# Side-chain substitutions in a minibinder against an N-acetyltransferase domain

The target is an N-acetyltransferase domain-containing protein.

Target sequence: MTEPPRKSELPRTPELRIRAATPADLDTVLAFWKTAAEGTSISDDRDGVERLVGRDPEALLVAELDGELVGTVIAGFDGWRCHLYRLAVHPERRRRGIGSVLLAAAEERFVRLGGRRGDAMVLVRNETAHHAWRAAGYQPEEKWRRWVKPLAEVSE

Starting minibinder sequence: MTVEVRPDGEVVVRIRHDRPFLSAFEAYRTRAAAVRVARRYLPDIRTVAVEYTYRSDGSVLVEVTAR

Predicted starting complex, target first:
Amino acid sequence: MTEPPRKSELPRTPELRIRAATPADLDTVLAFWKTAAEGTSISDDRDGVERLVGRDPEALLVAELDGELVGTVIAGFDGWRCHLYRLAVHPERRRRGIGSVLLAAAEERFVRLGGRRGDAMVLVRNETAHHAWRAAGYQPEEKWRRWVKPLAEVSE
Amino acid sequence: MTVEVRPDGEVVVRIRHDRPFLSAFEAYRTRAAAVRVARRYLPDIRTVAVEYTYRSDGSVLVEVTAR
């Protein structure tokens, strides 16, 4: 005789903590991005991230489950526009709402700073990411194309 | 809601929100309320740190540390 599953018996995520990163977190964040983030970034080095956190202590947000880093987002505000970078969730922890929670914290920051729109660069080939961003209320803009110029050699 | 005034003058305000935030504005208003409470104890706030803890019961603890 089997007992029907009760809601309280379903697997539950441990408590998820969202906070700003400190300088002590940065080596862990950089290592995390090597396995959890898609694409490459010329700013994914220690000096670049140190500069980010030093100039804007609330920009780099981290998500922790029981002290383990499981997600990040950069809620970048340049004094004019709101930019999202490095929204990444641990591969084994995806589709459990961690990304949505990180976005909510980043968007709270943007609202608090007077932001009216957040934007993100999403790899064209990453169709799973496109669906997730649309579900979060973002829309692709087809009329713009990003133009880039190297200003220095990229270091790893 | 709880308020802790530490010996060094740091003020910690904790607010329990009964459910996940429905919007960024809801989170913003909750943080702002905590800061207003903290200001009653520390009128010249220099920095604010916020931490969100999403609990398994669906509630969110918002912790504001002011100094």

Every structure and outcome described here is a computed prediction, and none is a laboratory measurement.

## 1. Tyrosine 54 to leucine

Changing the binder's tyrosine 54 to leucine is predicted to be severely damaging. In the starting design, Tyr54 lies in the third strand, forms a backbone hydrogen bond with target Leu16 and rests against target Ile18 and Val101. The mutant yields no reliable bound arrangement. Leucine is also hydrophobic, so the site probably needs the reach or flat face of the ring. The starting design remains the current lead.

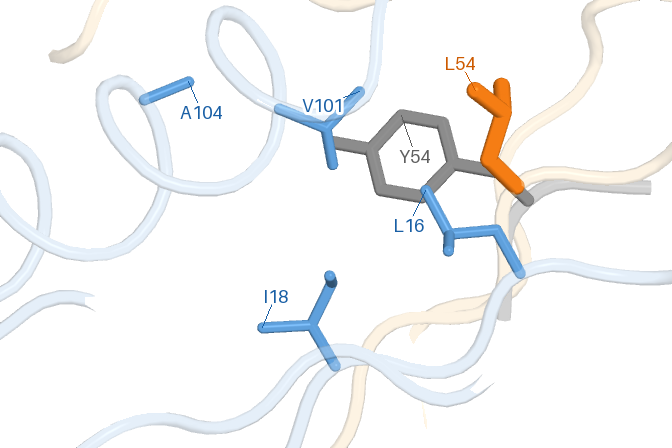
Tyrosine 54 to leucine beside target Leu16, Ile18, Val101 and Ala104, with the old side chain gray, the new one orange and target residues blue. Each close-up shows one of several predicted models, with close polar atoms joined by dashes; the description keeps to bonds found in a majority of the models.

## 2. Tyrosine 52 to aspartate

With tyrosine 52 changed to aspartate, the modelled interaction gets weaker. This third-strand residue keeps its backbone hydrogen bond to target Ile18 but stops packing against Ile18 and Ala105. Binder Phe25 also leaves target Val111, while binder Arg31 trades target Arg112 for a salt bridge with Glu108. A short, charged side chain seems a poor cover for this nonpolar patch, and Tyr52 stays.

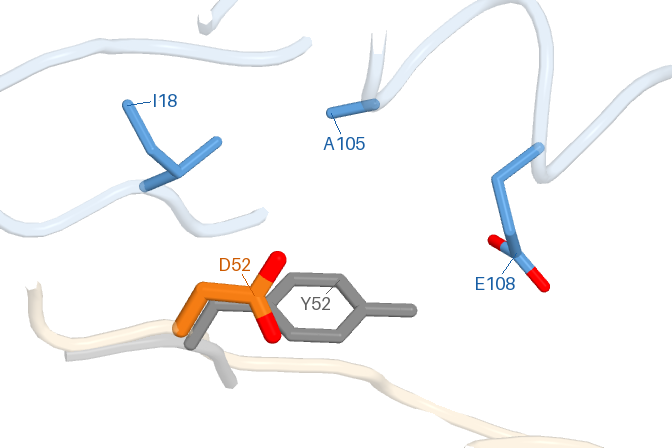
Tyrosine 52 to aspartate, with target Ile18, Ala105 and Glu108.

## 3. Phenylalanine 25 to methionine

The substitution of phenylalanine 25 to methionine is predicted to be tolerated, with no real gain. From the binder's first helix, either side chain leans on target Val111, suggesting that a flexible chain can stand in for the ring. The current lead is unchanged.

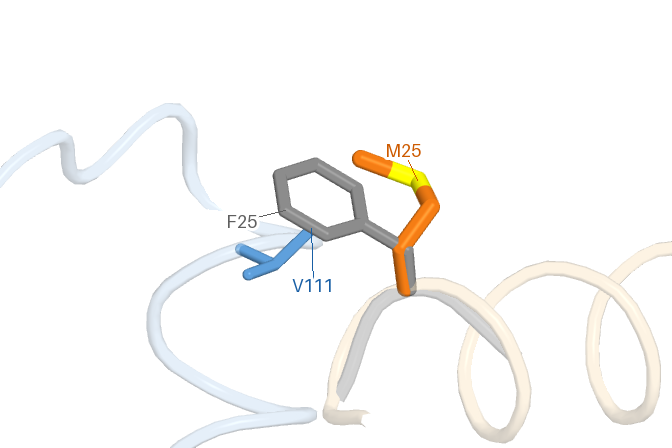
Phenylalanine 25 to methionine, with target Val111.

## 4. Threonine 53 to isoleucine

The threonine 53 to isoleucine mutant is predicted to bind more tightly. Thr53, in the third strand, touches target Glu15, whereas isoleucine reaches both Glu15 and Arg17. It retains the branched shape that favors strands, and its added hydrocarbon probably suits the nonpolar stems of these charged residues. This mutant becomes the current lead.

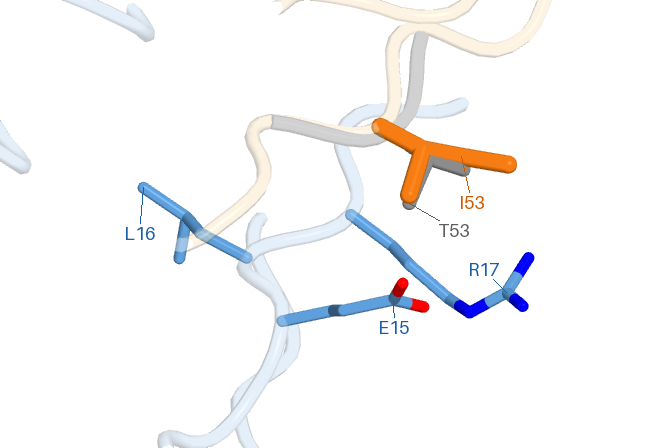
Threonine 53 to isoleucine, with target Glu15, Leu16 and Arg17.

## 5. Alanine 27 to arginine

For alanine 27 to arginine, the predicted effect is strongly negative. Ala27 sits in the first helix against target Glu108. Arginine touches Ala104 as well but makes no salt bridge with the glutamate. Although binder Tyr54 gains packing on target Leu16, binder Tyr52 loses its contact with target Ala105 and a hydrogen bond to Glu108. The long side chain apparently crowds a close fit, so alanine is retained.

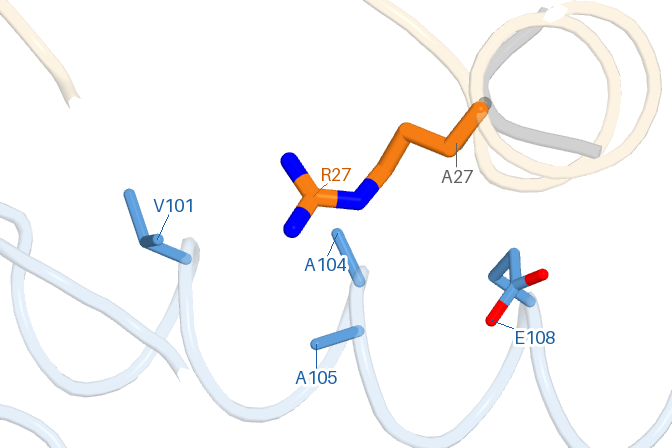
Alanine 27 to arginine, with target Val101, Ala104, Ala105 and Glu108.

## 6. Phenylalanine 25 to histidine

Changing phenylalanine 25 to histidine leaves predicted binding essentially where it was. The smaller, more polar ring still meets target Val111, and binder Tyr28 picks up a contact with target Glu108. Strong hydrophobicity appears unnecessary here. The current lead keeps Phe25.

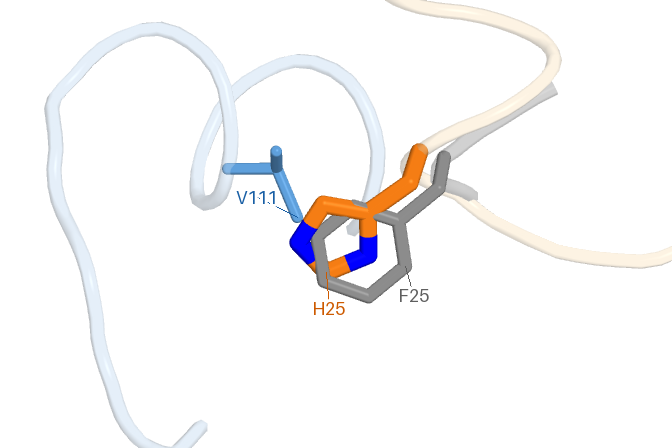
Phenylalanine 25 to histidine, with target Val111.

## 7. Valine 50 to tyrosine

The substitution of valine 50 to tyrosine is expected to hurt badly. Val50, in the third strand, only grazes target Ile18 and Arg19, yet the mutant has no dependable docked structure. Those faint contacts cannot account for the loss. The large ring may lack room, either at the interface or within the binder, and it is not adopted.

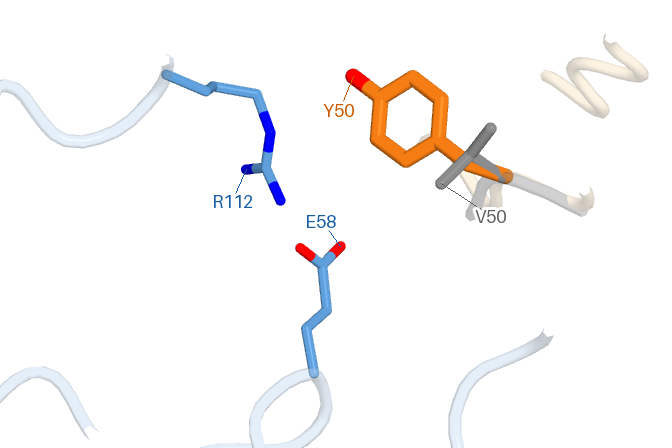
Valine 50 to tyrosine, with target Glu58 and Arg112.

## 8. Arginine 31 to glutamate

When arginine 31 changes to glutamate, the modelled interaction gets much weaker. Arg31, in the first helix, lies against target Arg112 despite their like charges, so reversing its charge might seem attractive. However, no convincing complex emerges. Target Glu58 and Glu108 are also nearby and may repel an added acid. Arg31 stays in the current lead.

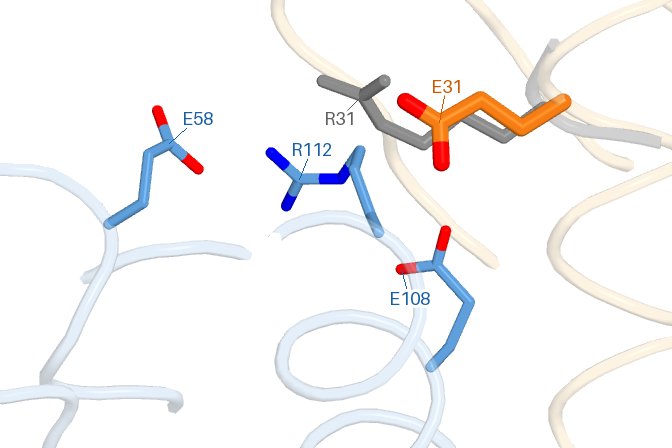
Arginine 31 to glutamate, with target Glu58, Glu108 and Arg112.

## 9. Alanine 27 to arginine and glutamate 51 to leucine

Combining alanine 27 to arginine with glutamate 51 to leucine is predicted to be highly damaging. In the current lead, Ala27 meets target Glu108, while third-strand Glu51 forms a salt bridge with target Arg17 and rests on Arg19. The mutant cannot be placed on the target with confidence. Leucine cannot make that salt bridge, but Arg27 is already very unfavorable alone, so the cost of Leu51 is unknown. Neither is kept.

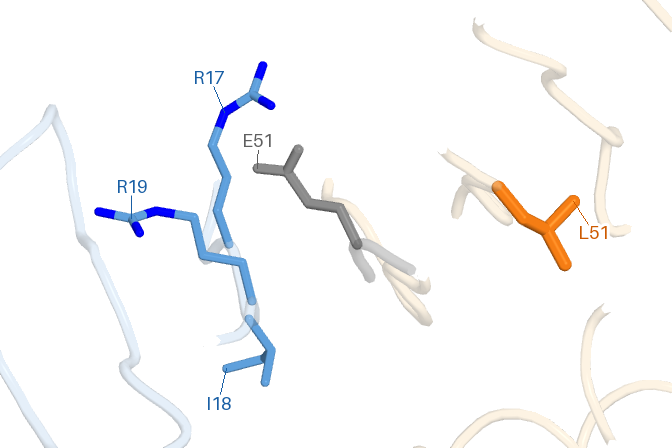
Glutamate 51 to leucine, with the mutant laid onto the earlier design's pose beside target Arg17, Ile18 and Arg19.

## 10. Phenylalanine 25 to valine

The predicted effect of phenylalanine 25 to valine is neutral. The shorter side chain merely brushes target Val111, where the ring packs against it. This contact therefore seems to contribute little in the current lead, which stays as it is.

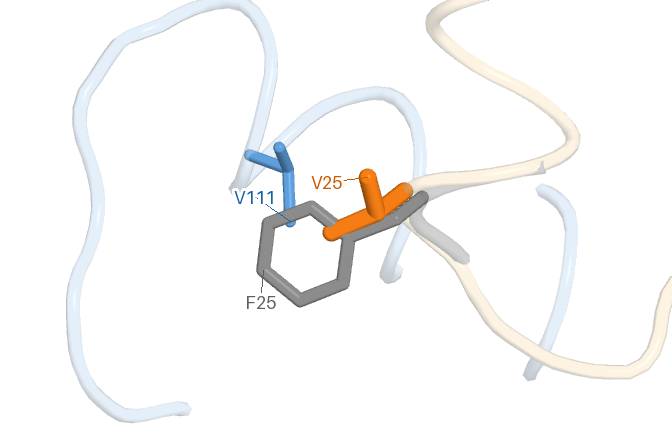
Phenylalanine 25 to valine, with target Val111.

## 11. Alanine 24 to glutamine

The alanine 24 to glutamine mutant is predicted to bind more weakly. Ala24, in the first helix, touches target Glu107, and glutamine extends the contact to Val111. Added contact need not mean a better fit: the polar amide gains no hydrogen bond to the target and may be awkward to accommodate between the helices. Alanine is retained.

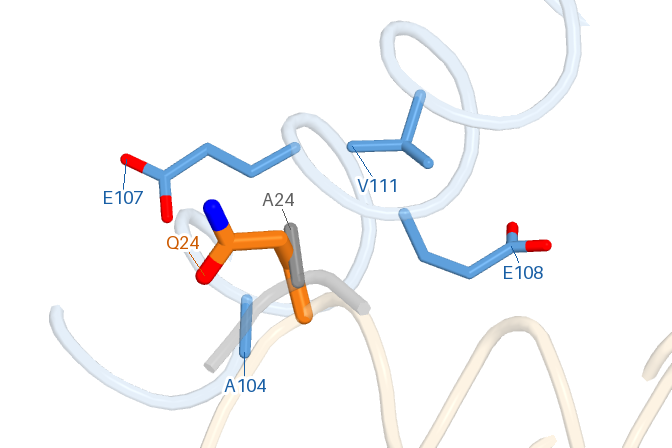
Alanine 24 to glutamine, with target Ala104, Glu107, Glu108 and Val111.

## 12. Phenylalanine 25 to arginine

Changing phenylalanine 25 to arginine is expected neither to help nor to hurt. Arginine still lies on target Val111, presumably through its hydrocarbon stem. Binder Tyr28 gains contact with target Glu108, and binder Arg31 forms a salt bridge with target Glu58, without net benefit. The current lead stands.

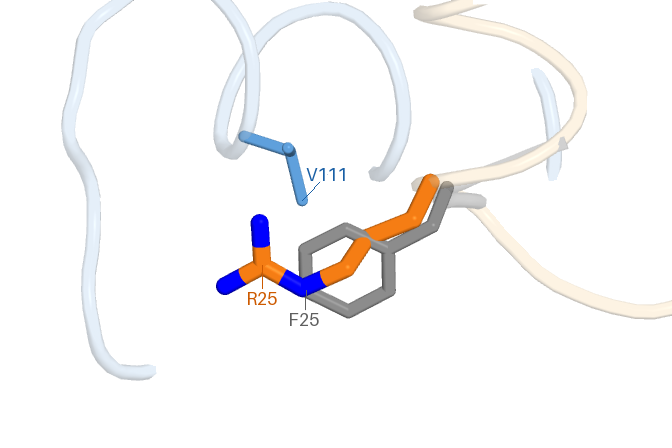
Phenylalanine 25 to arginine, with target Val111.

## 13. Histidine 17 to arginine and valine 50 to threonine

Together, histidine 17 to arginine and valine 50 to threonine are predicted to be advantageous. Binder position 17, in the second strand, has no consistent contact with the target before or after. Thr50, close to valine in size and shape, skims target Ile18 and Arg19 just as valine does. Binder Ser56 loses contact with target Thr13. These contacts do not explain the gain, and neither substitution can be credited alone. Both enter the current lead.

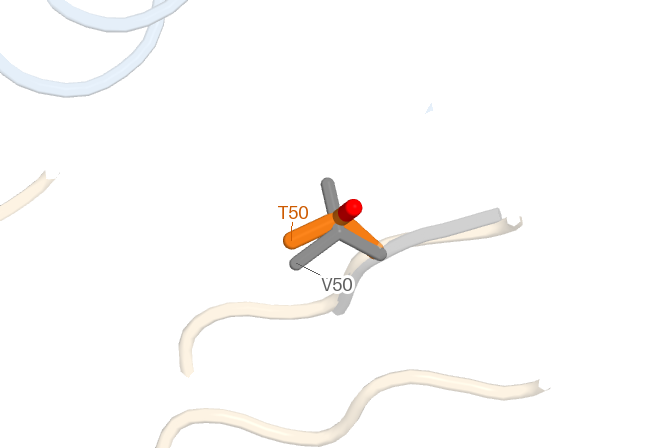
Valine 50 to threonine, with no target residue near enough to be drawn.

## 14. Arginine 55 to histidine

Predicted binding holds about level when arginine 55 changes to histidine. Arg55, in the third strand, packs against target Glu15 and forms a salt bridge with it. Histidine keeps the packing and offers a hydrogen bond instead, suggesting that a polar partner suffices without a full positive charge. The current lead retains arginine.

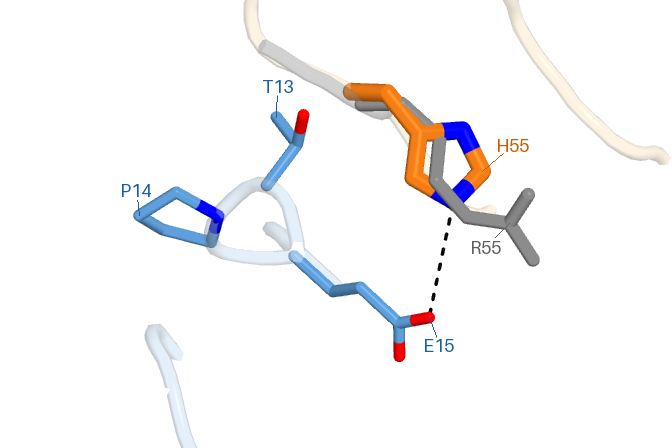
Arginine 55 to histidine, with target Thr13, Pro14 and Glu15.

## 15. Phenylalanine 25 to histidine

Made in a lead that now carries Arg17 and Thr50, phenylalanine 25 to histidine has a strongly positive predicted effect. Histidine rests on target Val111 just as phenylalanine does, and the differences lie elsewhere. Binder Phe21, in a loop, settles against target Ser100, Val101 and Ala104, while binder Tyr54 loses contact with target Ile18.

The new loop packing may underlie the gain. Because the same substitution is neutral in mutant 6, its value appears to depend on the rest of the binder. This mutant becomes the current lead.

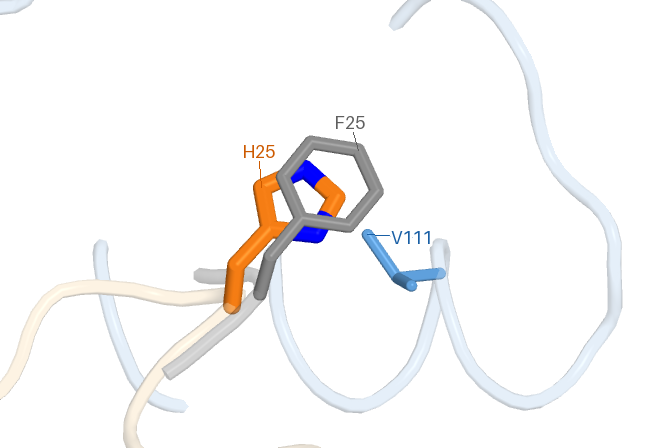
Phenylalanine 25 to histidine, with target Val111.

## 16. Tyrosine 28 to valine

With tyrosine 28 changed to valine, the modelled interaction gets weaker. Tyr28, in the first helix, covers target Val111 and Arg112, and valine touches these as well as Glu108. Binder Ala24 gains contact with target Val111 and binder Tyr54 regains target Ile18, but Phe21 loses its packing on the target helix. The large ring may hold the binder at an angle that lets this loop engage, and it is retained.

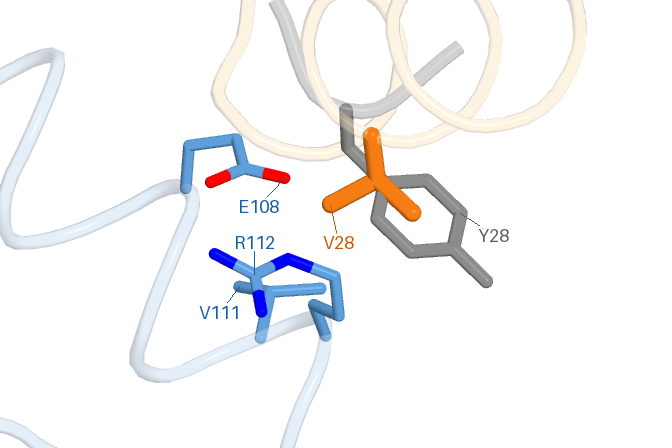
Tyrosine 28 to valine, with target Glu108, Val111 and Arg112.

## What the predictions favor

The best design overall is mutant 15, predicted to bind much more tightly than the starting design and with a confidently modelled interface. It carries histidine 17 to arginine, phenylalanine 25 to histidine, valine 50 to threonine and threonine 53 to isoleucine.

Final sequence: MTVEVRPDGEVVVRIRRDRPFLSAHEAYRTRAAAVRVARRYLPDIRTVATEYIYRSDGSVLVEVTAR

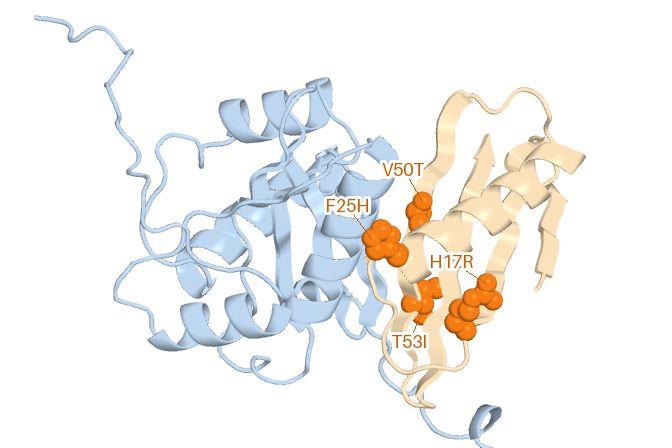
The whole final complex, with the target pale blue, the binder pale orange and the side chains that differ from the start as orange spheres.

The predictions favor a binder strand that pairs with the target's backbone at Leu16 and Ile18. On this strand, Tyr52 covers target Ile18 and Ala105, and Tyr54 covers target Leu16 and Val101. Isoleucine suits binder position 53, against target Glu15 and Arg17. Binder position 55 accepts arginine or histidine as a partner for target Glu15. Binder Glu51 pairs with target Arg17, though its importance is not tested alone.

Against the target helix, the predictions favor small residues at binder positions 24 and 27, tyrosine at 28 and arginine at 31, with Phe21 resting on target Ser100, Val101 and Ala104. Binder position 25 tolerates varied side chains, but histidine is preferred to phenylalanine once Arg17 and Thr50 are present.

The changes they disfavor are added bulk at binder positions 24, 27 and 50, an acid at 31, and smaller nonaromatic replacements for the tyrosines at 28, 52 and 54.